Engineer: The target is a gamma-glutamylcyclotransferase AIG2-like domain-containing protein from Bacillaceae: MKFKSKKCYLVYGIAANHLNAKEANYALNSWIKNQRLGKIIYHEHFASKPLGGIAIFEVTSQQQLDELITEPNKEDSFLYGWDLNYHPLIHSTNTERFIYQVQYTLSSYRGLKMEYVLED

The starting nanobody, numbered sequentially like the target, is: QVQLVESGGGLVQAGGSLRLSCAASGSIGSVSTRGWYRQAPGKQRELVATISSDGDIYYADSVKGRFTISRDNAKNTVYLQMNSLKPEDTAVYYCRHVNFSPDYYAAYWGQGTQVTVSS

Structure prediction before any mutation:
Amino acid sequence: MKFKSKKCYLVYGIAANHLNAKEANYALNSWIKNQRLGKIIYHEHFASKPLGGIAIFEVTSQQQLDELITEPNKEDSFLYGWDLNYHPLIHSTNTERFIYQVQYTLSSYRGLKMEYVLED
Amino acid sequence: QVQLVESGGGLVQAGGSLRLSCAASGSIGSVSTRGWYRQAPGKQRELVATISSDGDIYYADSVKGRFTISRDNAKNTVYLQMNSLKPEDTAVYYCRHVNFSPDYYAAYWGQGTQVTVSS
């Protein structure tokens, strides 16, 4: 089923324990190029341990969303063995508000205290 | 393409030892990882040990101190020396090889070799 409007998902990933930084970076970079997962908007690698990164996808169908969620469980996946969490994002044309959503989501993983502030 | 041939499995009594081999042929990338996974009946496949092309080694906590992974680059072969074997080590052991490359990424699996540890 195709969605009436695009949906955005933030994927927060911790790399499999056996990977070094070069391998983890290659794995994530290769994974986000899979067109079946939707359109990659943004990705970034963690600068410190635990190794991993984030990716933000636009998805246009339930099929793309299902693939985004299930593909890393496949034994031939670039992210095989990674610990992934998926967070829907509210799509916003206001860049500042969209960035705050991302920052707020990420702060929950680092123990950082952030305030989600929206003005009328 | 990479082909993996595993050998060295078998039946052994608890406390015994086995040595698994994983020989690879074909296109081996300069940045790669090879290692061993295992799968017991009714359980999910789990990572056992890996060795990277850089020489970095990883062991799962359940095998650390008992298993040793090593590599012979001339034979393109990775070994898993399994000492002090326990009945819970009983599983099919699979070799996995991953090539990392700017232009190419591929993961390959061996056919598996049975390891059975009797009490």

Analyst: Every structure and binding effect here is computed, not measured.

Engineer: The first design makes D56E and R96S in the binder. D56 hydrogen-bonds to target N20, while R96 bonds to the backbone of target E75 and rests against Y80. Does this reduce predicted affinity?

Analyst: Yes, sharply, and no reliable pose emerges. Serine is probably too short to replace arginine's contacts, though D56E may contribute. The starting sequence remains the template.

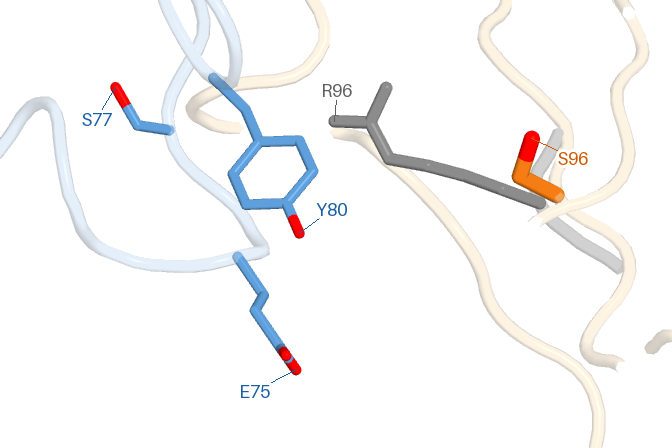
R96S laid onto the template's pose near target E75, S77 and Y80, with old side chains gray, new ones orange and target residues blue. Each close-up shows one of several predicted models, with close polar atoms joined by dashes; the discussion ignores those that don't recur across predictions.

Engineer: Next are F100N and Y105V in CDR3. F100 lies against target E23, Y26 and A27, and Y105 against target S30 and F78. Weaker or stronger in the model?

Analyst: Much weaker, with no dependable placement. Removing both rings likely strips away much of the loop's cover over the target's helix.

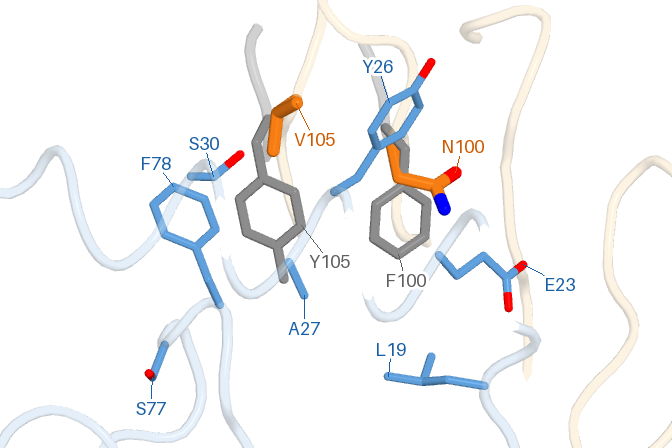
F100N and Y105V laid onto the template's pose near target E23, Y26, A27, S30 and F78.

Engineer: Are Y58N, F100W and S101T together a predicted upgrade? Y58 in CDR2 touches target N17 and H18, F100 sits on the helix, and S101 has no steady contact.

Analyst: No, a large downgrade. Without a trustworthy pose, I can't separate losing the ring at 58 from enlarging the one at 100 or branching 101.

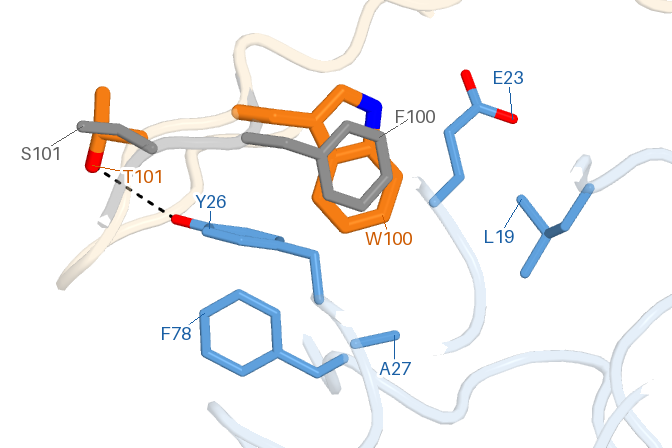
F100W and S101T beside target L19, E23, Y26, A27 and F78.

Engineer: Do S32E, T33S and Y58R do anything to predicted binding? In CDR1, S32 grazes target E23 and T33 hydrogen-bonds to it. Y58 covers target N17 and H18.

Analyst: Yes, they weaken it greatly, leaving the pose uncertain. A new acid near target E23 could be repelled, and arginine may be a poor substitute for tyrosine's flat face.

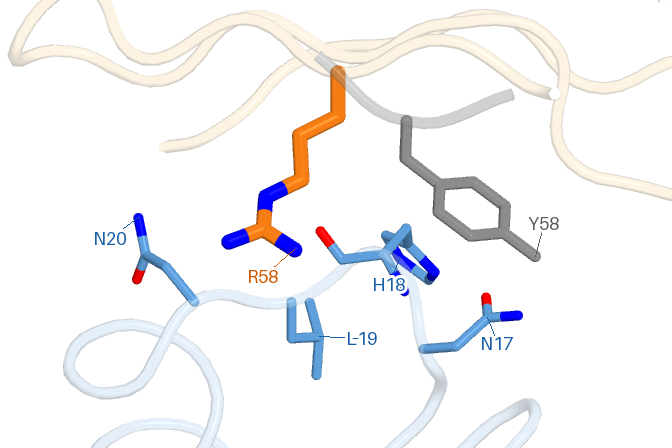
Y58R beside target N17, H18, L19 and N20.

Engineer: T50 touches target H18, and P102 just brushes target K33. Do T50W and P102E improve predicted binding, or are they a liability?

Analyst: Neither, so the template stays. W50 still meets target H18, and E102 lies against target Y26. The pose shifts: binder S53 gains hydrogen bonds to target E23 and F100 reaches target K22, but V31 loses target K22 and Y26, and D56 loses N20. The gains and losses seem to cancel.

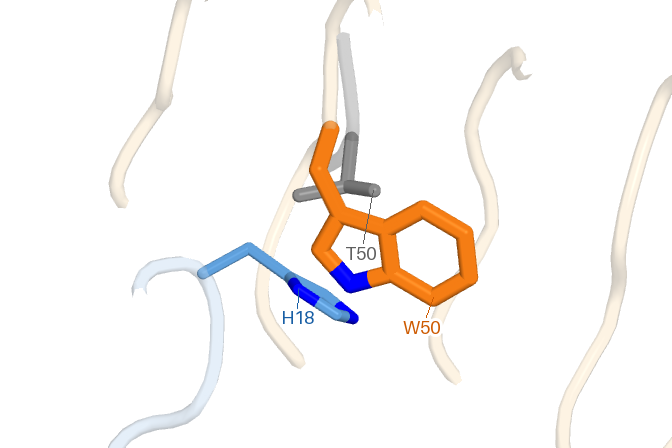
T50W beside target H18.

Engineer: Do F100N, P102V and Y105E reduce predicted affinity? They replace the two rings over the target's helix and F78, plus the proline near target K33.

Analyst: Yes, severely, and the binder has no clear placement. Both rings are gone again, and a glutamate may be unwelcome near the target's acidic E75 and D76.

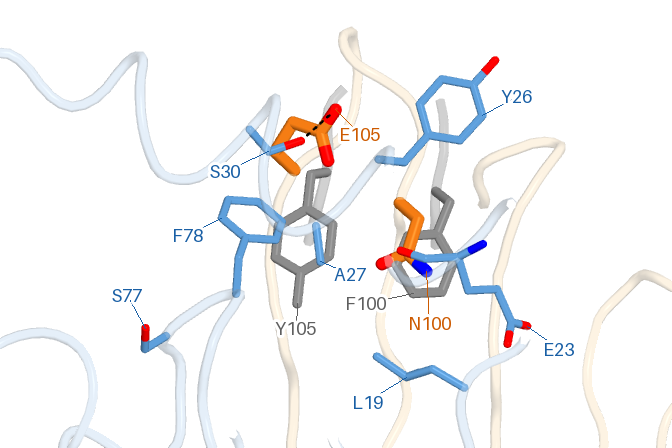
F100N and Y105E near target E23, Y26, S30, S77 and F78.

Engineer: Now T50Q, Y58R and F100Y. T50 and Y58 share target H18, and F100 touches target E23, Y26 and A27. Is the prediction weaker or stronger?

Analyst: Far weaker, with no credible pose. Tyrosine's hydroxyl could be awkward to bury at 100, but the two substitutions around target H18 could equally be responsible.

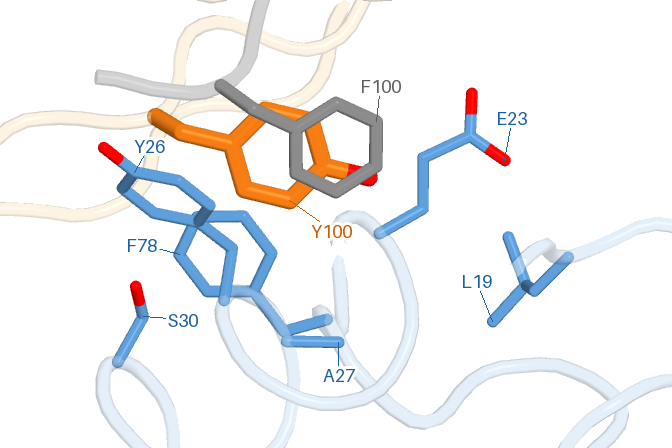
F100Y beside target L19, E23, Y26, A27, S30 and F78.

Engineer: Is S32I with Y58R and Y105R an upgrade over the template? S32 skims target E23, Y58 meets target N17 and H18, and Y105 meets target S30 and F78.

Analyst: No, it's a steep predicted downgrade, with the pose unresolved. Flexible, charged arginines replace rings at two separate patches, which plausibly loosens both.

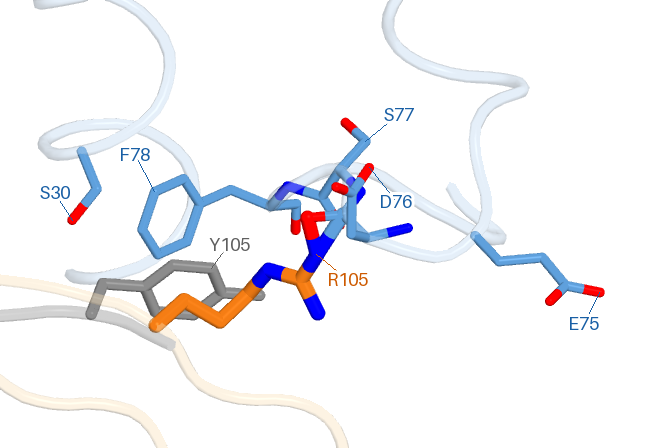
Y105R near target S30, E75, D76, S77 and F78.

Engineer: Do Y105N and A106G do anything to binding? Y105 leans on target S30 and F78, while A106 has no stable contact.

Analyst: Yes, they're predicted to strengthen it, and this becomes the template. N105 hydrogen-bonds to target S30 and still touches F78, which G106 grazes. Binder V98 and F100 now reach that ring too. The smaller pair may let CDR3 settle closer around it, though neither substitution is isolated.

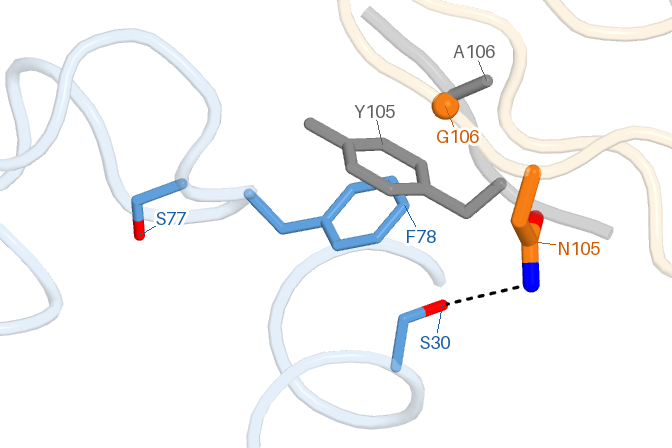
Y105N and A106G beside target S30, S77 and F78.

Engineer: In this template, S52 hydrogen-bonds to target E23, D54 bonds to target N20, and Y58 is still the tyrosine facing N17 and H18. Are S52V, D54G and Y58R an improvement or a liability?

Analyst: A major predicted liability, with no convincing pose. Valine and glycine can't make those side-chain hydrogen bonds. Every replacement of Y58 so far also fares badly, though always alongside other substitutions.

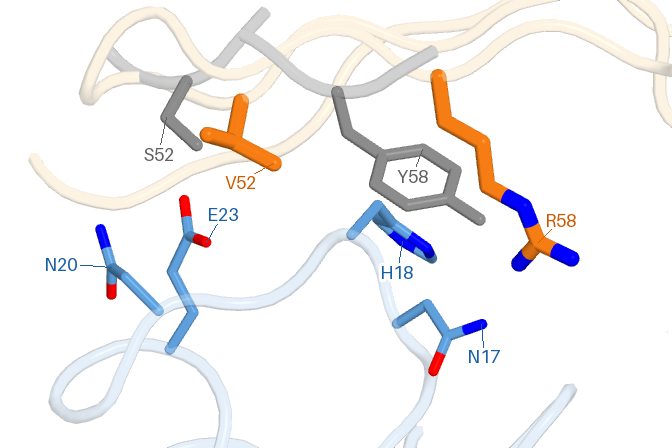
Y58R and S52V near target N17, H18, N20 and E23.

Engineer: P102 now lightly touches target Y26, and A107 sits against target D76. Do P102W and A107H reduce predicted affinity?

Analyst: Yes, greatly, and the pose is undetermined. Two bulky rings may crowd the interface, and losing proline may alter CDR3's shape.

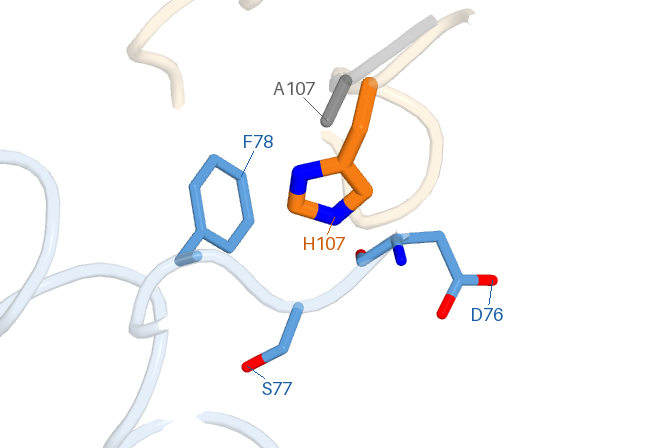
A107H beside target D76, S77 and F78.

Engineer: Weaker or stronger with V31D, T33K and S52N? V31 rests on target K22 and Y26, T33 now only grazes target H18 and E23, and S52 hydrogen-bonds to E23.

Analyst: Stronger in the prediction, making this the template. D31 forms a salt bridge with target K22. Binder K33 forms one with target E23 and bonds to the backbone of H18, while N52 keeps the bond to E23. Y58 gains a hydrogen bond to target N17, and N105 and the S101 backbone gain bonds to target Y26. Matching the helix's charges probably helps outweigh the losses: D54 and D56 let go of target N20, and F100 leaves target A27.

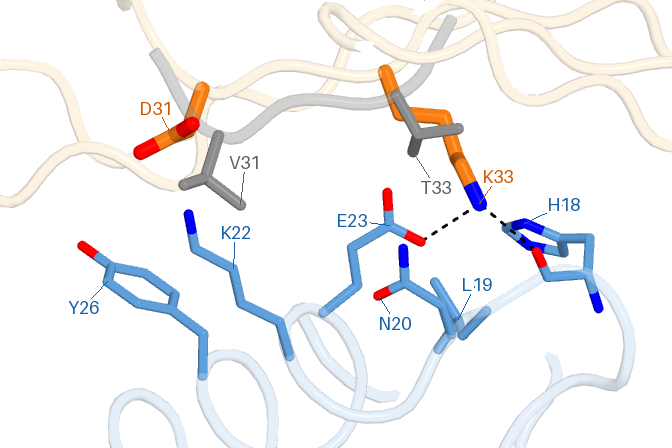
T33K and V31D beside target H18, N20, K22, E23 and Y26.

Engineer: Are K33R and F100W a predicted upgrade? Binder K33 holds target E23 and the H18 backbone. F100 contacts target E23, Y26 and F78, and its backbone bonds to Y26.

Analyst: No, a sideways move, so the template stays. R33 keeps lysine's interactions and also lies against target H18. W100 adds target L19 and A27, so tryptophan can fit here. However, binder D56 comes close to target E23, and that repulsion may offset the extra contact.

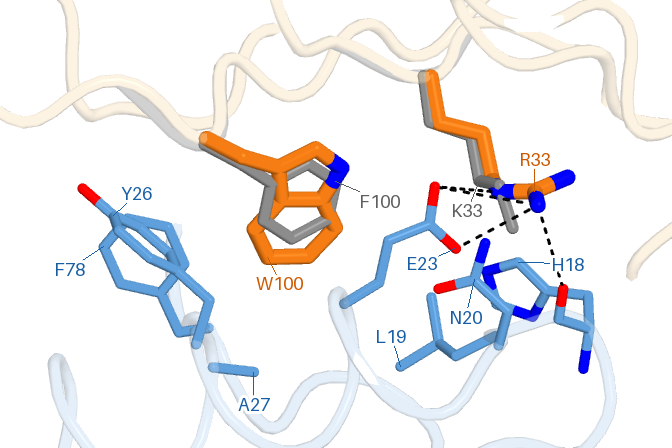
F100W and K33R near target H18, L19, E23, Y26, A27 and F78.

Engineer: Do T50M, F100L and S101A do anything to predicted binding? T50 touches target H18, F100 spans target E23, Y26 and F78, and both 100 and 101 bond to Y26 through their backbones.

Analyst: Yes, they weaken it. M50 and A101 keep their contacts, and binder K33 adds one with target H18. L100 touches the same residues but loses its backbone bond, and Y58 loses its bond to target N17. Those losses may explain it, and leucine may fit between the target's rings less well.

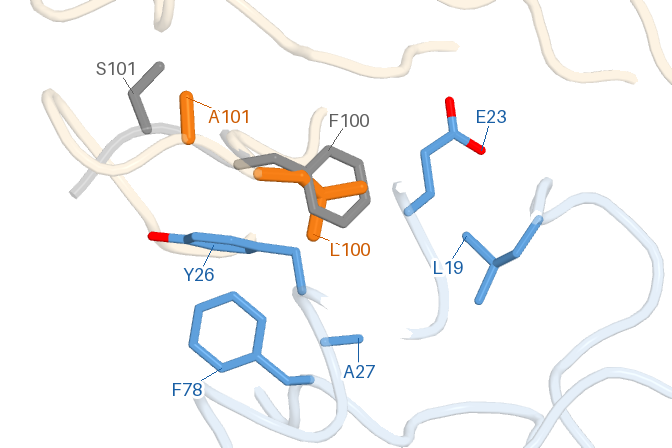
F100L and S101A beside target L19, E23, Y26, A27 and F78.

Engineer: Next come S30P, D31Q and K33R in CDR1. Binder S30 has no lasting contact, D31 pairs with target K22, and binder K33 engages target E23 and the H18 backbone. Improvement or liability?

Analyst: A predicted improvement, and the new template. P30 makes no steady contact, and Q31 only brushes target K22. R33 keeps the salt bridge to target E23 and lies against H18, without the backbone bond. The contacts don't explain the gain. Proline might steady the loop, but that's a guess.

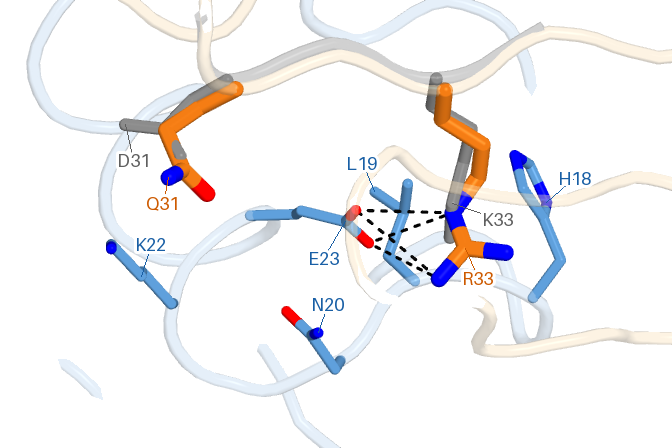
K33R and D31Q near target H18, N20, K22 and E23.

Engineer: D56 now sits at the fringe of target N20, while N105 hydrogen-bonds to target Y26 and touches Y26 and F78. Do D56L and N105L reduce predicted affinity?

Analyst: Yes, by a lot. L56 remains peripheral. L105 contacts target S30 and F78 but can't hydrogen-bond through its side chain, and the S101 backbone loses target Y26 too. That suggests asparagine helps organize the loop around Y26.

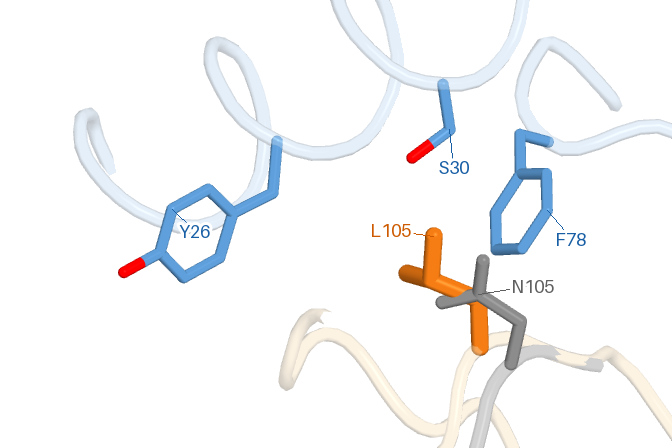
N105L beside target Y26, S30 and F78.

Engineer: Weaker or stronger with Q31V, R33S and G106A? Q31 grazes target K22, R33 engages target H18 and E23, and G106 skims target F78.

Analyst: Much weaker, by prediction. V31 still only grazes target K22, and S33 hardly reaches target E23, so the salt bridge is gone. A106 presses on target F78 and F100 gains target L19, but N105 loses its bond to target Y26. The missing charge is a likely cause, and the added methyl may also nudge CDR3.

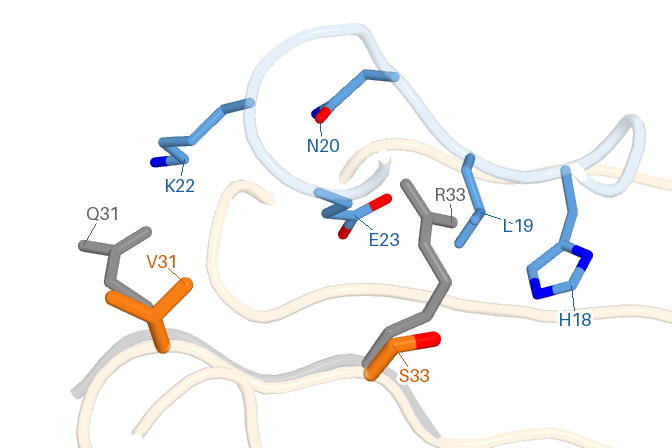
R33S and Q31V near target H18, N20, K22 and E23.

Engineer: Which design is best overall?

Analyst: The template carrying S30P, V31Q, T33R, S52N, Y105N and A106G relative to the start. It has a confidently modelled interface and far better predicted binding: QVQLVESGGGLVQAGGSLRLSCAASGSIGPQSRRGWYRQAPGKQRELVATINSDGDIYYADSVKGRFTISRDNAKNTVYLQMNSLKPEDTAVYYCRHVNFSPDYNGAYWGQGTQVTVSS

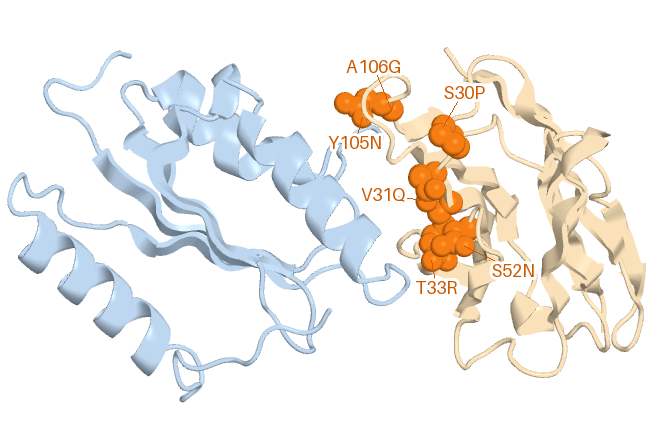
The final complex, with the target pale blue, the binder pale orange and side chains that differ from the start as orange spheres.

Engineer: What does this target want from a binder?

Analyst: The predictions favor a long, positive side chain at binder 33 and a hydrogen-bond donor at 52, both facing target E23. A salt bridge to target K22 appears optional. Around target Y26 and F78, they favor an aromatic at 100, preferably phenylalanine, with asparagine at 105 and glycine at 106, supported by V98, P102 and the S101 backbone.

They also favor keeping binder Y58, T50 and L47 around target N17 and H18. The target's loop from E75 to Y80 is held by binder Y37, R45, R96, A107 and W109, although only 96 and 107 are varied here.

The predictions argue against serine at binder 33 or 96, replacing Y58, leucine at 105, paired bulky rings at 102 and 107, and probably acids close to target E23. Since every design combines substitutions, each single-position preference remains an inference.